# Minibinder mutants against a RelE/ParE family toxin

The target was a type II toxin-antitoxin system RelE/ParE family toxin from Verrucomicrobiaceae.

Target sequence: MKVYFTDAARFESMEAHRWYLERSEKAAEGFLTCLEQATEWIAKHPATGRPLSERTRRHLMKVFPYLVIYRILQDAIWIIGVVHEKRDPHHWRHLL

Starting binder sequence: SRARERLEELGVERLGRDPEYVPELPELYRLAQREGDEEVAERVARVFDRVVREVARRARRRASR

All structures and binding outcomes here were predicted by a model, and none was measured.

## 1. E27D

The change was E27D, in binder helix 2, and the predicted verdict was stabilizing for binding. Both glutamate and aspartate formed a salt bridge with target R18. The shorter side chain may have held that charge in place with less flexibility. Elsewhere, target R10 switched its salt bridge from binder D49 to binder E42. This mutant became the working design.

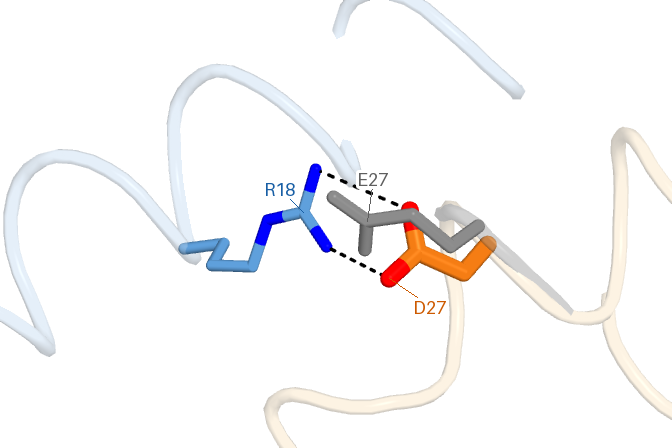
E27D beside target R18, with the old side chain in gray, the new one in orange and the target residue in blue. Each close-up shows one of several predicted models, with close polar atoms joined by dashes; the text follows the consensus of the predictions, so the two can differ.

## 2. P26I

Given P26I, the model expected greatly diminished binding. Binder P26, in helix 2, had nestled against target F11, M14, E15 and R18. With isoleucine there, the binder could not be placed reliably. The branched side chain probably fitted poorly where the compact ring had sat, and the change was dropped.

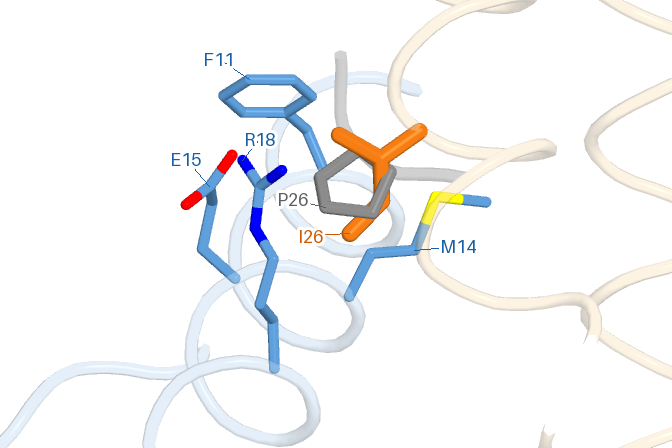
P26I with target F11, M14, E15 and R18.

## 3. P26A/F48Y

Modelling P26A/F48Y suggested much poorer binding to the target. Alanine removed the proline ring from helix 2, while tyrosine added a hydroxyl to the helix 3 residue that had lain against target S13, M14, H17 and L32. No dependable complex emerged. Lost packing or a buried polar group could have been responsible, but the effects could not be separated. Neither change was kept.

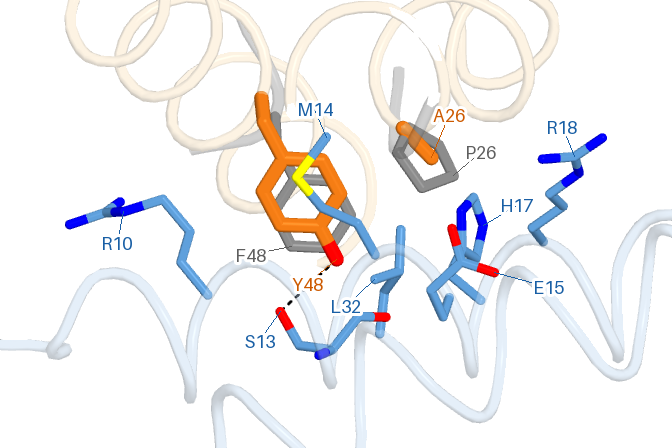
P26A/F48Y with target R10, S13, M14, E15, H17, R18 and L32.

## 4. D27G

Per the model, D27G probably lowered affinity for the target. Glycine gave up the salt bridge to target R18 and made no lasting contact of its own, and binder Y29 stopped packing against target D7. Since both acidic residues had paired with R18, a negative charge here appeared useful. The working design retained D27.

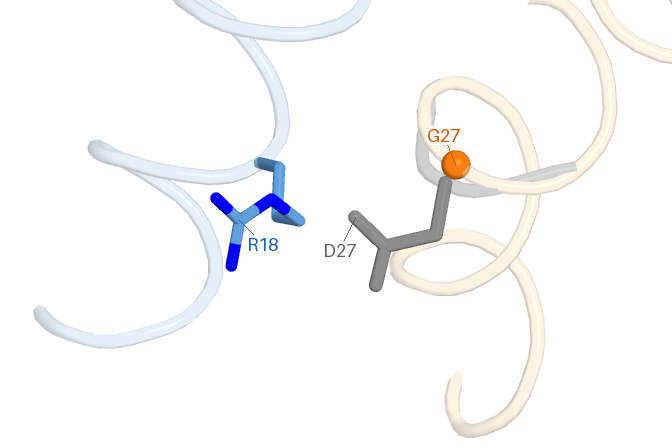
D27G with target R18.

## 5. L25K

The predicted interaction between the target and the L25K mutant suffered badly. Binder L25, in helix 2, had only grazed target M14, yet lysine left the model without a convincing binding mode. So slight a contact did not explain the loss. Leucine may have supported the binder's own fold, or the new charge may have been too buried. L25 stayed.

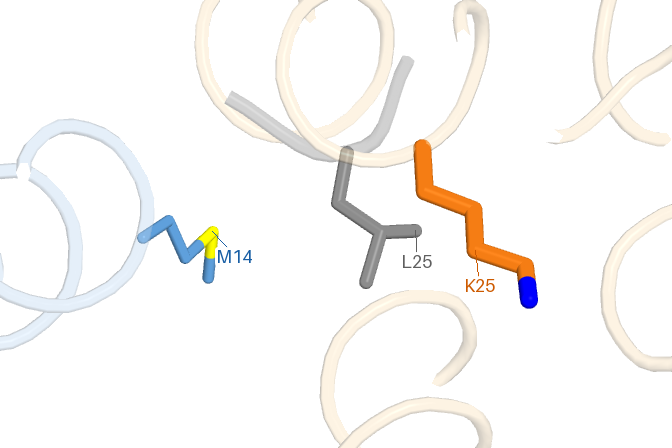
L25K laid onto the earlier design's pose, with target M14.

## 6. A56G

For A56G, in binder helix 3, the computed verdict was about neutral for binding. Alanine had rested against target E36, which glycine hardly reached. Meanwhile, binder Y21 gained packing against target H17 and binder R60 formed a salt bridge with target E36, possibly offsetting the loss. The change was not carried forward.

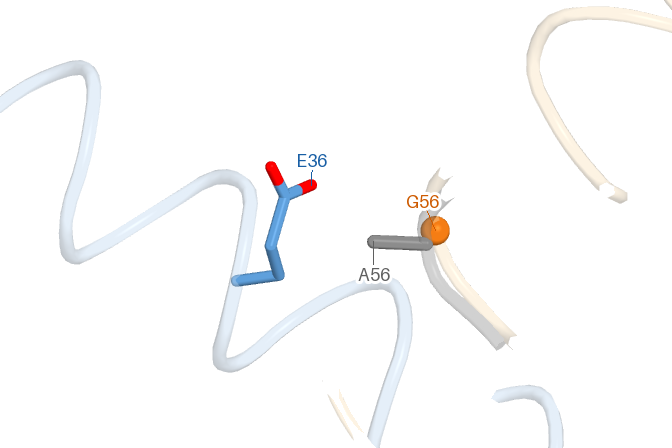
A56G with target E36.

## 7. V52Y

With V52Y, the model expected binding to be sharply reduced. Binder V52 had sat in helix 3 against target L32, and the mutant had no trustworthy bound arrangement. The space between the helices probably suited a small hydrophobic group and could not take a tyrosine ring. Valine was retained.

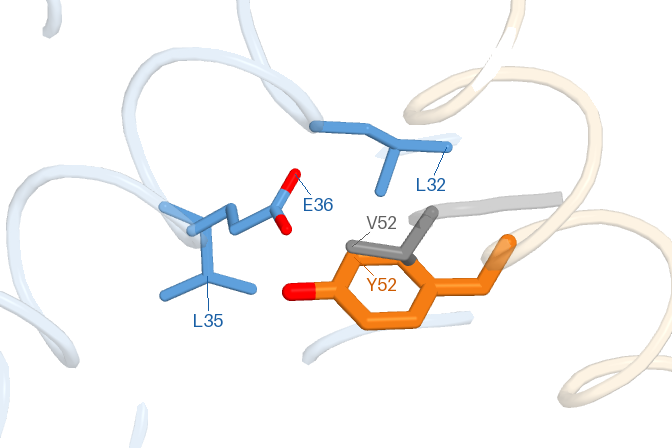
V52Y with target L32, L35 and E36.

## 8. P26G

The prediction for P26G pointed to far poorer binding. Glycine left no side chain to meet target F11, M14, E15 and R18, and the binder's placement became uncertain. As the larger isoleucine had also fared badly, the site seemed to depend on proline's particular shape, its backbone rigidity, or both. The change was discarded.

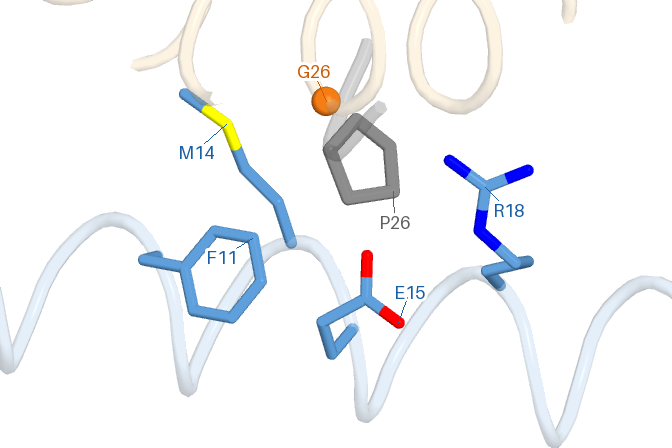
P26G with target F11, M14, E15 and R18.

## 9. F48K

According to the model, F48K probably cut affinity severely. The binder's phenyl ring had covered target S13, M14, H17 and L32, whereas lysine gave no reliable complex. A flexible, charged chain was presumably a poor match for the nonpolar side chains of target M14 and L32. The working design was unchanged.

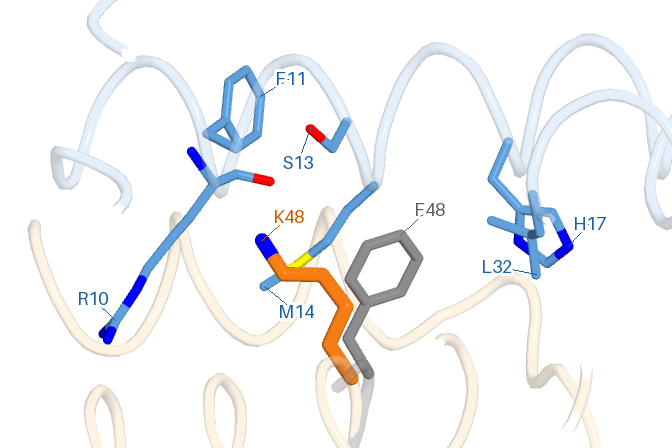
F48K laid onto the earlier design's pose, with target R10, F11, S13, M14, H17 and L32.

## 10. F48W

The modelled interaction with the target benefited from F48W. Tryptophan preserved the packing against target S13, M14, H17 and L32 and extended it to R10. Its broader ring likely covered this patch more fully while remaining largely nonpolar. The salt bridge with target R10 moved from binder E42 back to D49, and binder V44 lost its packing against target M14. The working design became E27D/F48W.

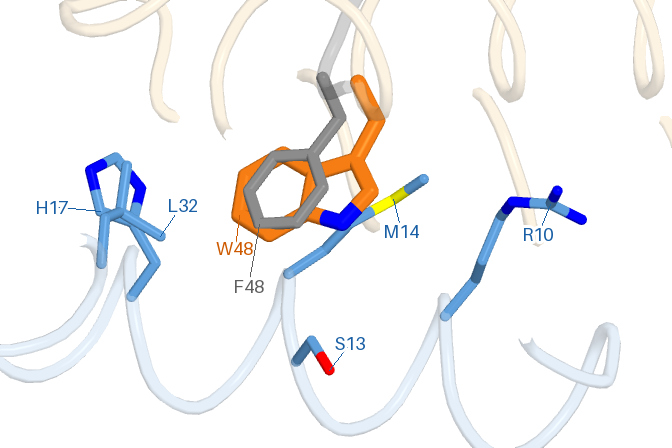
F48W with target R10, S13, M14, H17 and L32.

## 11. E20I/R60K

The changes E20I/R60K were together predicted to be stabilizing for binding. In the binder loop, E20 had brushed target H17 and L21, and isoleucine did the same while also lightly touching target E29. In helix 3, binder R60 had formed a salt bridge with target E40, but lysine found no regular partner. The bridge from binder D49 to target R10 and the packing of binder A56 against target E36 also disappeared.

These contacts did not account for the gain. Removing a negative charge near target E29 may have helped, but neither change was tested alone. Both were kept, making the working design E20I/E27D/F48W/R60K.

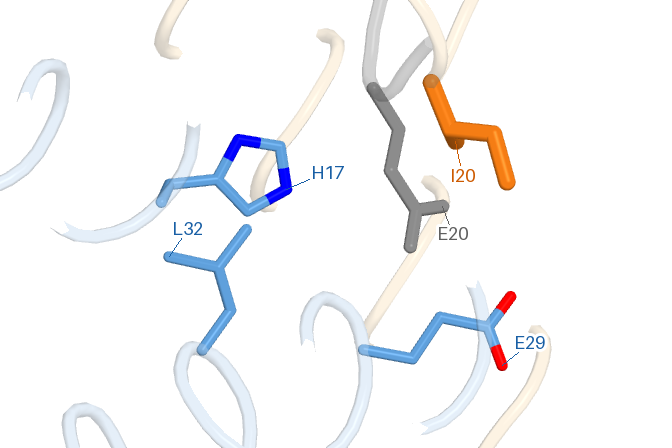
E20I with target H17, E29 and L32.

## 12. P26I

Given P26I in the updated working design, the model expected much weaker binding. Proline had still been seated against target F11, M14, E15 and R18, and isoleucine again left the binder without a credible position. The changes adopted since mutant 2 had not made the swap tolerable, so P26 stayed.

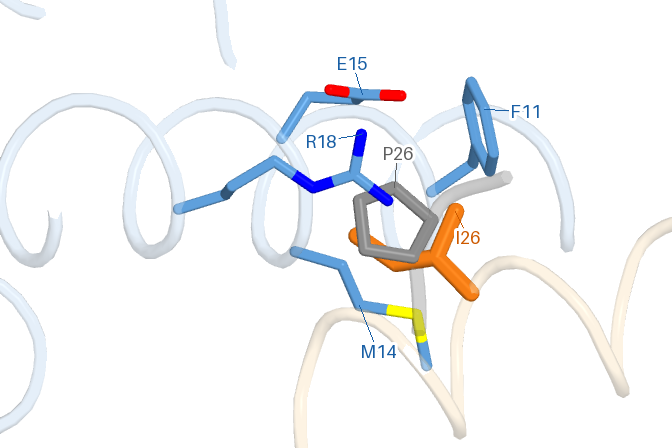
P26I with target F11, M14, E15 and R18.

## 13. R58E

Modelling R58E suggested poorer binding to the target. Binder R58, in helix 3, had formed a salt bridge with target E29, while glutamate made only marginal contact with it. The reversal probably turned attraction into repulsion. Binder Y21 also lost its packing against target E25. Arginine was retained.

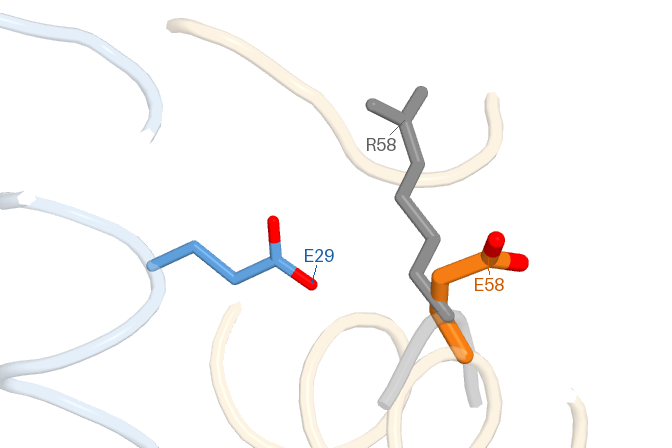
R58E with target E29.

## 14. V22R/Q33R

Per the model, V22R/Q33R probably reduced affinity. At binder loop position 22, arginine skimmed target L21 just as valine had. At position 33 in helix 2, arginine turned a faint contact with target D7 into a salt bridge. The contacts did not explain the decline, and neither change could be blamed alone. An extra salt bridge was evidently no guarantee of improvement, and both changes were dropped.

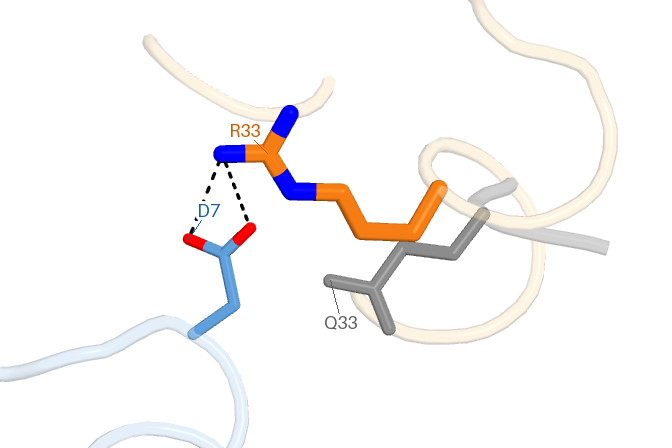
Q33R with target D7.

## 15. A59L

The computed interaction between the target and the A59L mutant suffered. Binder A59, in helix 3, had scarcely reached target T33, whereas leucine packed against it. The added contact left the result unexplained, although a large hydrophobic group may have been ill suited to this polar edge. Alanine was kept.

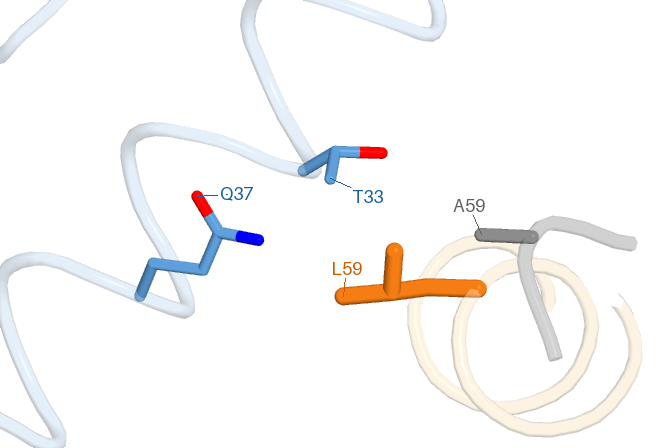
A59L with target T33 and Q37.

## 16. W48F

For W48F, the predicted verdict was destabilizing for binding. Phenylalanine still met target S13, M14, H17 and L32 but no longer reached R10. Binder V44 regained its packing against target M14, while hydrogen bonds were lost from the binder P23 backbone to target R18 and from binder Y29 to target R10. The result agreed with mutant 10 in favoring the larger ring, and W48 stayed.

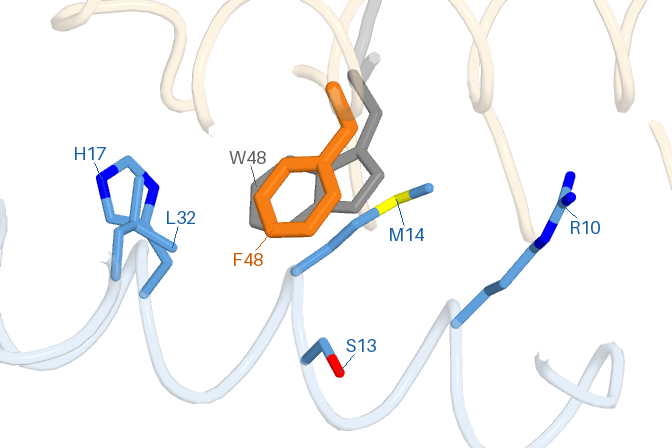
W48F with target R10, S13, M14, H17 and L32.

## Final design

The best design was E20I/E27D/F48W/R60K, from mutant 11. It was predicted to bind far better than the starting design, and its interface was modelled with confidence.

Final binder sequence: SRARERLEELGVERLGRDPIYVPELPDLYRLAQREGDEEVAERVARVWDRVVREVARRAKRRASR

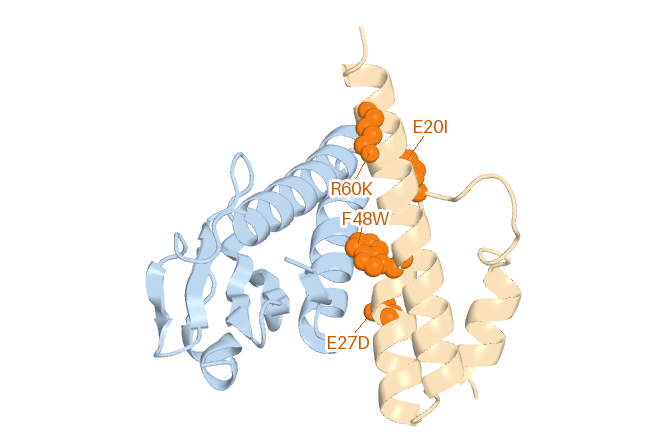
The whole final complex, with the target in pale blue, the binder in pale orange and the side chains changed by E20I/E27D/F48W/R60K as orange spheres.

## What this target wanted from a binder

The predictions favored two packing anchors around target M14. One was proline at binder position 26, which also met target F11, E15 and R18. The other was a large aromatic at position 48, where tryptophan outdid phenylalanine and spanned target R10, S13, H17 and L32. Around these, the predictions favored complementary charges: an acid at binder position 27 facing target R18, preferably aspartate, and arginine at 58 facing target E29.

Binder Y21, P23, Y29, R30, A45, V55 and R62 also contacted the target in the final model but were never varied. Binder I20 and K60 were supported only as a pair, and position 56 tolerated glycine.

The binder changes most strongly disfavored were isoleucine or glycine at 26, lysine at 25 or 48, tyrosine in place of the small V52, and the P26A/F48Y pair. Smaller but clear predicted losses argued against glycine at 27, an acid at 58, leucine at 59 and the V22R/Q33R pair.